Substitutions in an antibody Fv against an adhesin head GIN domain protein

The target is an auto-transporter adhesin head GIN domain-containing protein from Flavobacteriales, or possibly one domain of it. The site is mostly loops, mixing charged side chains with aromatic and proline rings. Every structure here, and every gain or loss in binding, is a computational estimate rather than a measurement.

Target sequence: MKTLKILMLLLATVSANLFAQRTIQFGKFTDKDGYPVKGTSFERGFEKQIIVNSYLVSNGNSVTITIPNSPAVNAFQSIVNSKFALQNGEISIVQIQAERKAVSQKIQMTAIKVTSVQLGDGTATIVLEPATLDNVYTGMNGNTR

Starting Fv: VH: QVQLQESGPGLVKPSETLSLTCTVSGFSISNNSFHWVRQAPGKGLEWLGVIYVGGPSHYNTPFTSRLTISVDTSKNQFSLKLSSVTAADTAVYYCARLEGGDQDHWGQGTLVTVSS VL: EIVLTQSPDFQSVTPKEKVTITCRASQSVDSELHWYQQKPDQSPKLLIKHASKLESGIPSRFSGSGSGTDFTLTINSLEAEDAATYYCQQDDSYLYTFGQGTKLEIK

Predicted structure:
Amino acid sequence: MKTLKILMLLLATVSANLFAQRTIQFGKFTDKDGYPVKGTSFERGFEKQIIVNSYLVSNGNSVTITIPNSPAVNAFQSIVNSKFALQNGEISIVQIQAERKAVSQKIQMTAIKVTSVQLGDGTATIVLEPATLDNVYTGMNGNTR
Amino acid sequence: QVQLQESGPGLVKPSETLSLTCTVSGFSISNNSFHWVRQAPGKGLEWLGVIYVGGPSHYNTPFTSRLTISVDTSKNQFSLKLSSVTAADTAVYYCARLEGGDQDHWGQGTLVTVSS
Amino acid sequence: EIVLTQSPDFQSVTPKEKVTITCRASQSVDSELHWYQQKPDQSPKLLIKHASKLESGIPSRFSGSGSGTDFTLTINSLEAEDAATYYCQQDDSYLYTFGQGTKLEIK
């Protein structure tokens, strides 16, 4: 176990050095009527988007997100176990290096059913079941316009 | 039957701290956001700030050094403290829920006069 | 900061006439522009949300249009009770702003 501890510590230090840039995720969703689900982000270019603490794309295009407490949680809860769906959703995976921001990936979803909302300590975990899911790798090329 | 009601002193001396409380009834304040808005006599509406219960607060730029918005979930209340007040801070102060459900909810407003 | 500029500042209007109030944003707010009515000594009242969605309980003579930077509130047949000050408000930014207001009087 000491050898694994040392290896994990070395991996952590190497990862920290390789990640002088930060990775953050933002969610931009529209409700069943097409209006924005407003989050709490201050990040320039992502203002009022939902901060996504973590995400997981599972087999069958299920997407699990963890978000901080906010009125956005109520928007997801309001359609759990209903016939309604969010119209659109987009998770932006953003690399921040020095003062530059680049979207490295977008997870784009349509007709998103919400199948679970679990409240935690200061966060909520939400299971999304979109009718369509598309991964877009945009990097730092000129397609961000 | 959702209600927001402002309470606090109507008169505050210059340089002191203006302190108001908004009491929320008819629903729990958890997972909601609440705002303070003021209106000087004969003037327009001025947004002061918001608190996300369990989350961050955001203050209008002129107020970042003087304004604190806080919440007490056990009392279903949120509050405003504005330090170092002057006559320019004389206004009707409203508490409001602006990002909730189907409708806005506003308090009745309370006049605070800053005067010696 | 997103500045909202309303026009006109003041308007005196004959009952049954059509009234148009404009709001211009200093940068795009998409459709996140809302309209409020405030009568003397009363709290503001939401009329229109998301530029064009009529709030429940608001008379159908009120309508809103626009997106991006240019928005319009319309009262199609003015009633005496519509004498008030009207504000546009945006929440596309985390720093909310109101327009300066448009006061309507009945002649």

Numbering runs sequentially along each chain. Binder residues carry VH or VL, and all others belong to the target.

At the start, VL Glu32 and VL Asp91 form salt bridges with Lys38, while Lys48 pairs with VH Glu99 and hydrogen bonds to VL Tyr96. VL His50 and VL Lys53 lie against Tyr35, VH His58 and VL Tyr94 against Phe42, and VH Ser33 and VH Tyr52 against Pro71. Each trial modifies the best design so far, the template, and is compared with it.

Trial 1 combines VH N32V, VH E99I and VL D91W. VH Asn32 grazes Pro71 and Asn74, and the acids pair with Lys48 and Lys38, respectively. The predicted effect on binding is a large reduction, and the template stays. The variant cannot be placed reliably, but stripping both lysines of a countercharge is a likely cause.

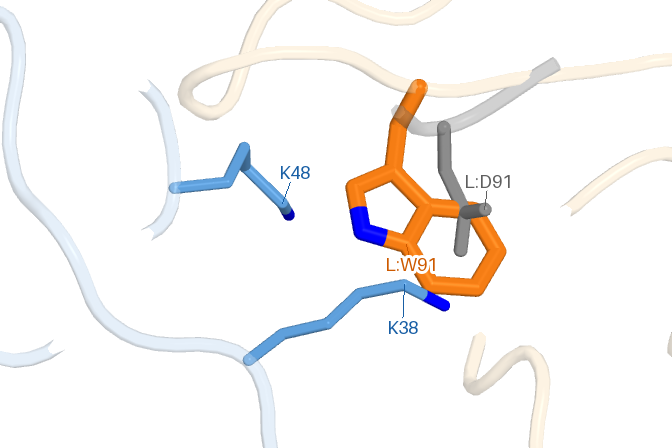
VL D91W near Lys38 and Lys48, overlaid on the template's pose, with the old side chain gray, the new one orange and target residues blue. Only one of the repeated predictions is pictured each time, with dashes for its possible hydrogen bonds; the discussion ignores those that don't recur across predictions.

Trial 2 alters the binder by VH N31I and VH F34G. VH Asn31 makes a backbone hydrogen bond to Asn74, and VH Phe34 has no lasting target contact. The modelled grip is greatly tightened, and both substitutions enter the template. VH Ile31 rests against Asn69, Val73 and Asn74, and VH Pro56 gains Phe42, while VH Ser33 eases off Pro71 and VL Tyr94 off Lys48. The branched hydrocarbon plausibly suits Val73 better than an amide does. VH Gly34 stays out of contact but may reshape CDR-H1, so the credit cannot be divided.

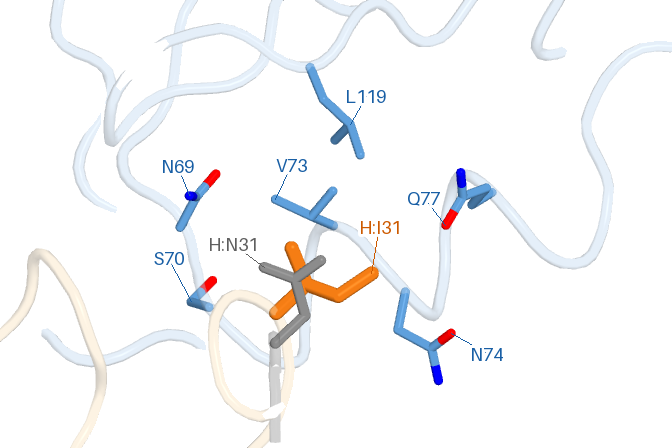
VH N31I with Asn69, Val73, Asn74 and neighbouring target residues.

Trial 3 makes VH Y52N and VL D91N. The tyrosine lies against Thr40 and Pro71, and the aspartate pairs with Lys38 and makes a backbone hydrogen bond to Lys48. The pair is predicted to be strongly detrimental to binding. VH Asn52 keeps only Thr40, VL Asn91 touches Lys38 without a salt bridge, and VH Ile31 loses Asn74. Asparagine probably supplies neither the reach of the ring nor the charge of the acid.

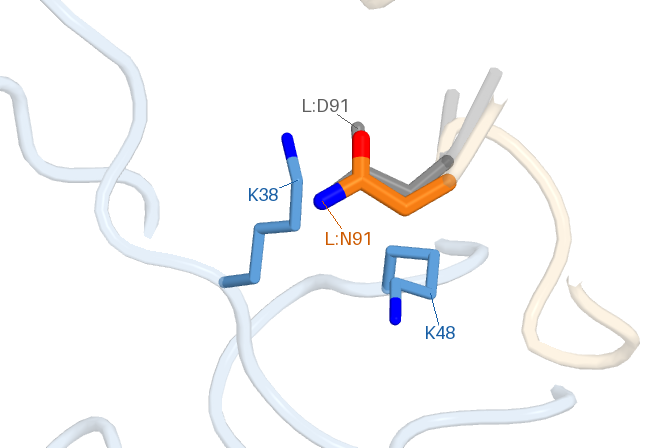
VL D91N with Lys38 and Lys48.

Trial 4 brings VH V53L, VH P56V and VL S93W. The proline sits against Thr40 and Phe42, while the valine brushes Asn69 and the serine Lys48. Computed recognition of the target is far poorer. No dependable pose emerges, though losing proline's constraint on CDR-H2 or crowding Lys48 with an indole could be responsible.

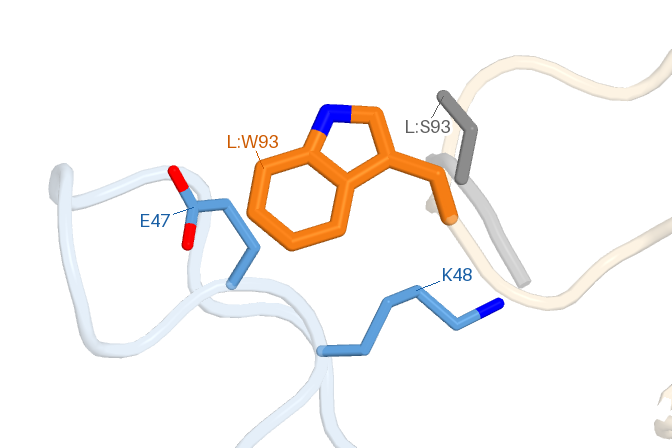
VL S93W near Glu47 and Lys48, overlaid on the template's pose.

Trial 5 introduces VH G100R, VL S93R and VL Y96R. The glycine has no steady contact, and both VL residues only skim Lys48 in this template. What these produce is much weaker predicted binding. The placement is uncertain, but added positive charge would be expected to repel a site presenting Lys38 and Lys48.

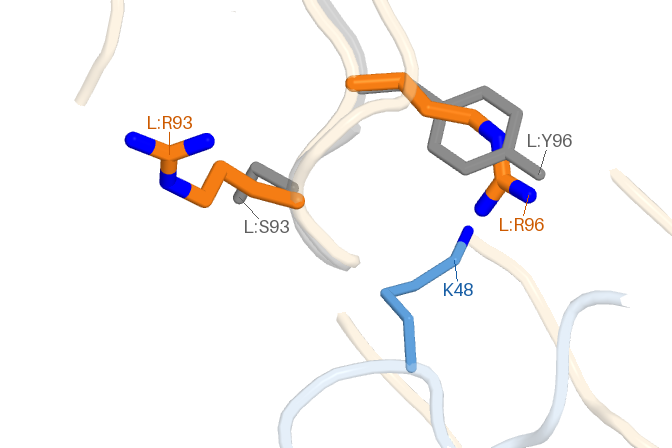
VL S93R and VL Y96R near Lys48, overlaid on the template's pose.

Trial 6 tests VH I31L, VH Y52L and VL Y96S. VH Ile31 covers Asn69, Val73 and Asn74, VH Tyr52 covers Thr40 and Pro71, and VL Tyr96 grazes Lys48. The modelled interface is much less stable. The pose shifts, and VH Leu31 keeps similar neighbours, but VH Leu52 misses Pro71, VL Ser96 has no stable contact, and VH Pro56 leaves Thr40 and Phe42. A new salt bridge from VL Asp92 to Lys48 apparently cannot repay the lost packing.

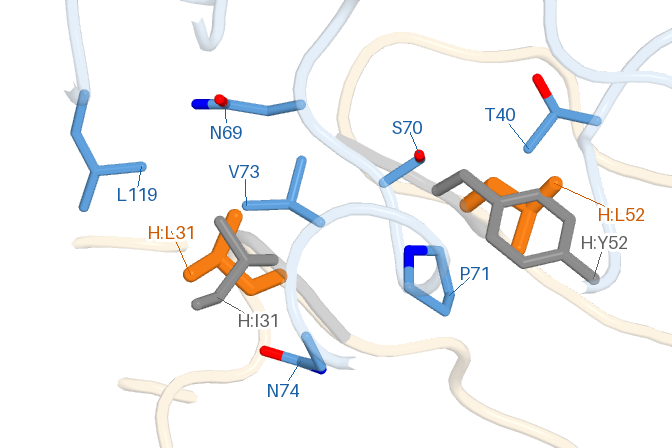
VH I31L and VH Y52L with target residues including Thr40, Asn69, Pro71 and Val73.

Trial 7 combines VH S30F, VL K53G and VL S93D. The old contacts are all light: VH Ser30 with Asn69 and Ser70, VL Lys53 with Asp33 and Tyr35, and VL Ser93 with Lys48. The computed effect on binding is a large reduction. VH Phe30 reaches Gln77 and Leu119, but the Fv moves, taking VH Ile31 off Asn69 and both VH Tyr52 and VH Pro56 off Thr40. Contact at the edge seems to come at the centre's expense.

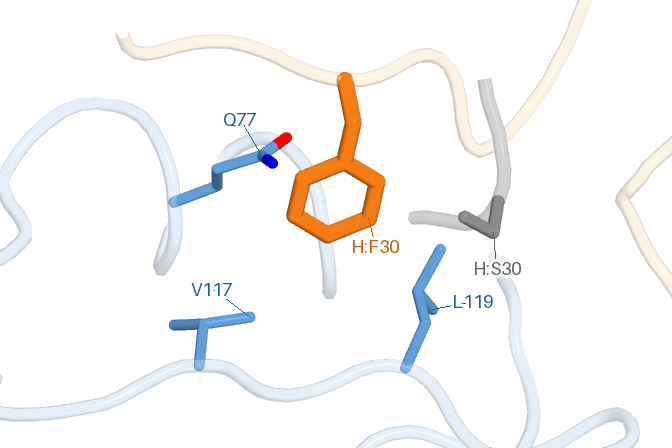
VH S30F with Gln77, Val117 and Leu119, the old binder overlaid on the new pose.

Trial 8 alters the binder by VH H58N, VL H50W and VL K53M. The histidines lie against Phe42 and Tyr35, respectively, and the lysine brushes Asp33 and Tyr35. The predicted grip is greatly loosened. Without a trustworthy pose, one can only suspect that the histidine rings fit their aromatic partners better than a small amide or a broad indole does.

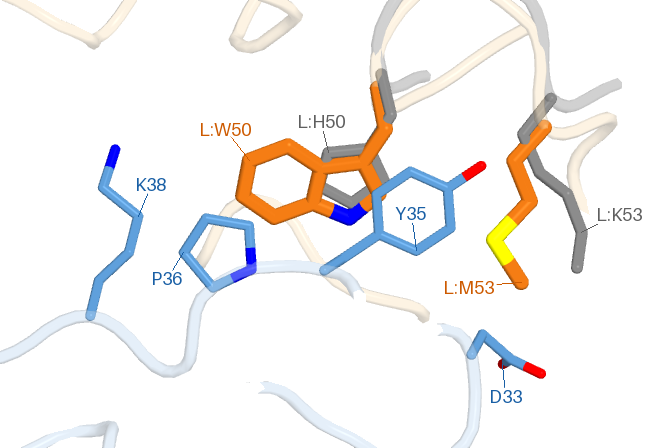
VL H50W and VL K53M with Asp33, Tyr35, Pro36 and Lys38.

Trial 9 makes VH S33K and VL S93E, replacing serines that lightly touch Pro71 and Lys48, respectively. The pair is expected to be highly detrimental to binding. Glutamate near Lys48 looks complementary, but the variant has no reliable placement, so contacts cannot explain the result. Long side chains may simply fit poorly here.

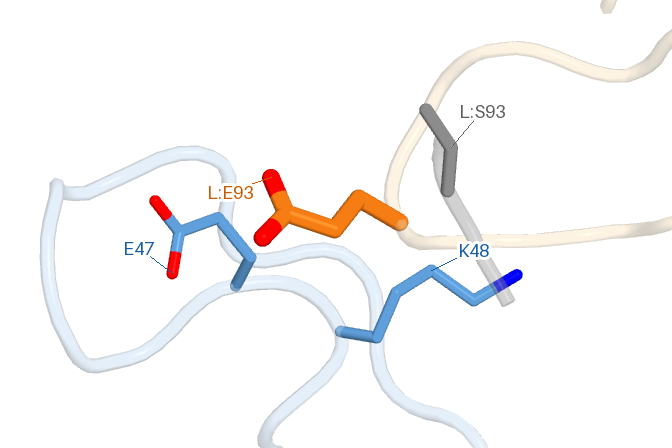
VL S93E near Glu47 and Lys48, overlaid on the template's pose.

Trial 10 brings VH G54M, VH P56K and VL D91W. The glycine skims Pro68 and Asn69, the proline meets Thr40 and Phe42, and the aspartate engages Lys38 and Lys48. Predicted recognition is far poorer. The pose is unresolved, and removing the salt bridge or adding long side chains to CDR-H2 could each contribute.

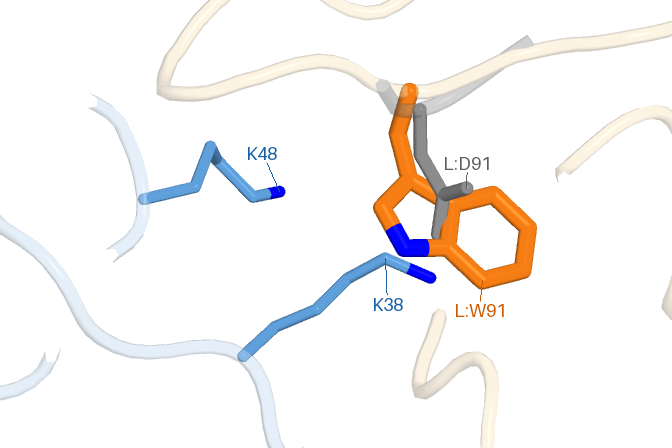
VL D91W near Lys38 and Lys48, overlaid on the template's pose.

Trial 11 introduces VH S30Q, VH H58Y and VL K53W. The histidine rests on Phe42, while the serine grazes Asn69 and Ser70 and the lysine Asp33 and Tyr35. These produce much weaker computed binding. Every replacement is bulkier, which suggests crowding, but there is no settled pose to confirm it.

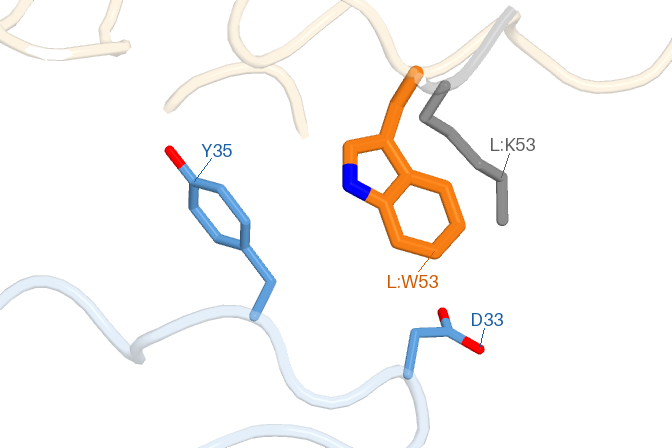
VL K53W with Asp33 and Tyr35.

Trial 12 tests VH I31L, VH N32E and VH Y52L. The isoleucine covers Asn69, Val73 and Asn74, the asparagine brushes Ser70, Pro71 and Asn74, and the tyrosine spans Thr40 and Pro71. The interface is predicted to be far less stable, and its geometry is uncertain. Both leucines also appear in trial 6, which casts suspicion on them without isolating either.

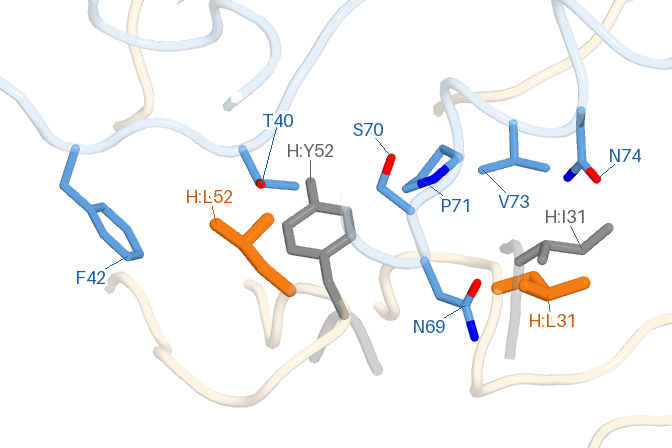
VH I31L and VH Y52L with target residues including Thr40, Phe42, Pro71 and Asn74.

Trial 13 pairs VH N32H with VL H34Q. The asparagine lightly touches Ser70, Pro71 and Asn74, and the histidine just reaches Lys38. The modelled effect on binding is a large reduction. VH His32 grazes only Asn74, VL Gln34 loses contact, and VH Ile31 leaves Asn74, although VH Ser30 gains a backbone hydrogen bond to Asn69. These small changes do not readily explain so large a loss.

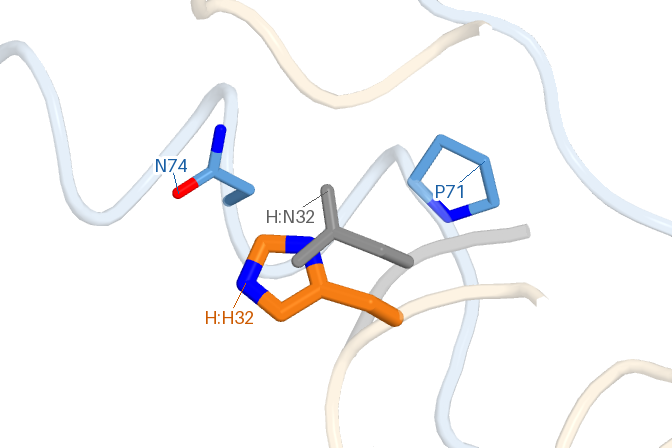
VH N32H with Pro71 and Asn74.

Trial 14 alters the binder by VL S93F and VL Y96L, where both old residues skim Lys48. The computed grip is greatly loosened. VL Phe93 settles against Phe42 and Lys48, VL Asp92 pairs with Lys48, and VL Leu96 falls out of contact. Meanwhile VH Ile31 trades Asn74 for Leu119, and VH Tyr52 and VH Pro56 lose Thr40. As in trial 7, a new aromatic contact may not compensate for disturbing CDR-H2.

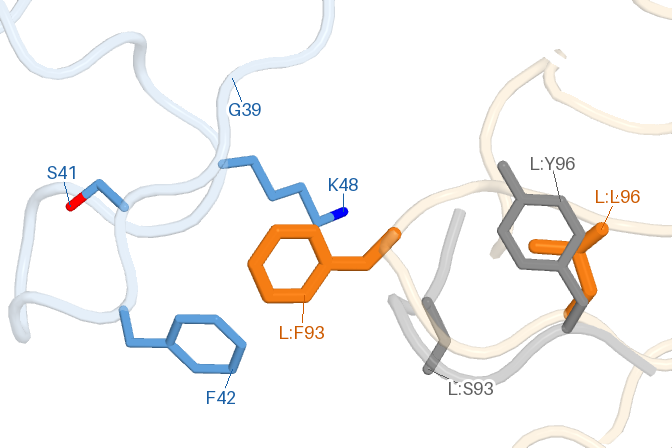
VL S93F and VL Y96L with Gly39, Ser41, Phe42 and Lys48, the old binder overlaid on the new pose.

Trial 15 makes VH Y52Q and VH G54W. The tyrosine lies against Thr40 and Pro71, and the glycine brushes Pro68 and Asn69. The pair is predicted to be strongly detrimental to binding. No convincing pose results, but glutamine probably cannot replace the flat ring, and tryptophan may overfill the space beside the glycine.

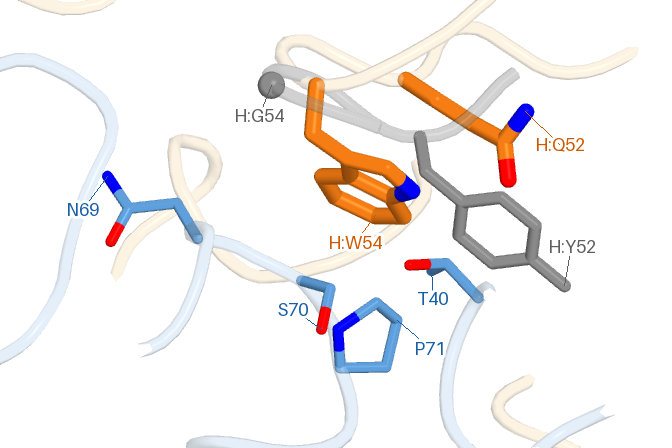
VH G54W and VH Y52Q with Thr40, Asn69, Ser70 and Pro71.

Trial 16 brings VH S33D, VH G54S and VL Y94T. The serine grazes Pro71, the glycine grazes Pro68 and Asn69, and the tyrosine rests on Phe42. Predicted recognition is better, and all three substitutions enter the template. VH Asp33 presses against Pro71, VH Ser54 fits against Pro68, Asn69 and Gly122 with a hydrogen bond to the Gly122 backbone, and VL Thr94 meets Phe42, Glu47 and Lys48. VH Ile31 gives up Val73 and Asn74. Compact polar side chains seem to add contact without crowding, though none is tested alone.

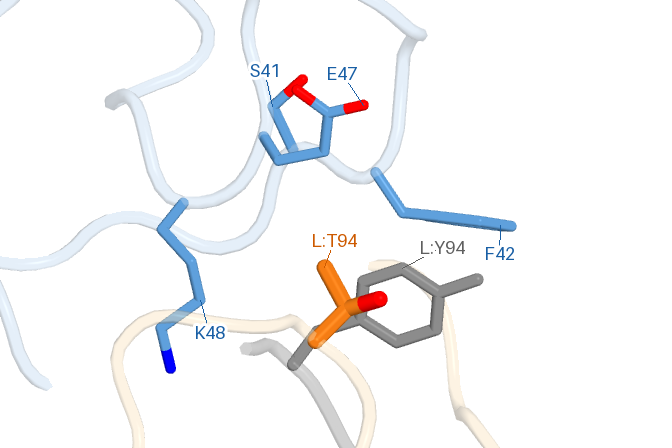
VL Y94T with Ser41, Phe42, Glu47 and Lys48.

The best design overall is that of trial 16, carrying VH N31I, VH S33D, VH F34G, VH G54S and VL Y94T. Its interface is modelled with confidence, and its predicted binding is far better than that of the starting Fv.

Final Fv: VH: QVQLQESGPGLVKPSETLSLTCTVSGFSISINDGHWVRQAPGKGLEWLGVIYVSGPSHYNTPFTSRLTISVDTSKNQFSLKLSSVTAADTAVYYCARLEGGDQDHWGQGTLVTVSS VL: EIVLTQSPDFQSVTPKEKVTITCRASQSVDSELHWYQQKPDQSPKLLIKHASKLESGIPSRFSGSGSGTDFTLTINSLEAEDAATYYCQQDDSTLYTFGQGTKLEIK

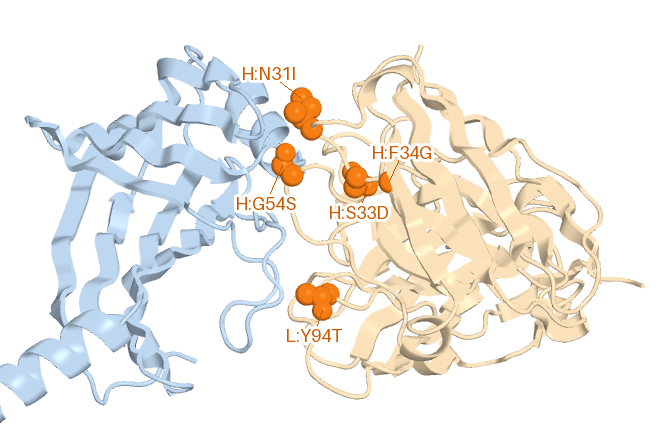
The final complex, with the target pale blue, the binder pale orange and side chains that differ from the start as orange spheres.

For this target, the predictions favor acids at VL 32 and VL 91 to pair with Lys38, and a tyrosine at VL 96 to hydrogen bond with Lys48. They favor rings against the target's own rings: VL His50 on Tyr35, VH His58 and VH Pro56 on Phe42, and VH Tyr52 on Pro71, with the last two also holding Thr40. Around this core they favor a branched hydrophobe at VH 31 together with glycine at VH 34, an asparagine at VH 32 to bond with Asn74, and short polar or acidic side chains in the form of VH Asp33, VH Ser54 and VL Thr94.

Because the substitutions always come in groups, these preferences are inferences. With that caution, the predictions argue against removing the acid at VL 91 or the ring at VH 52, adding positive charge near the target's lysines, putting bulk at VH 54, replacing the small VL Ser93, and gaining peripheral contacts at the cost of pulling CDR-H2 off Thr40.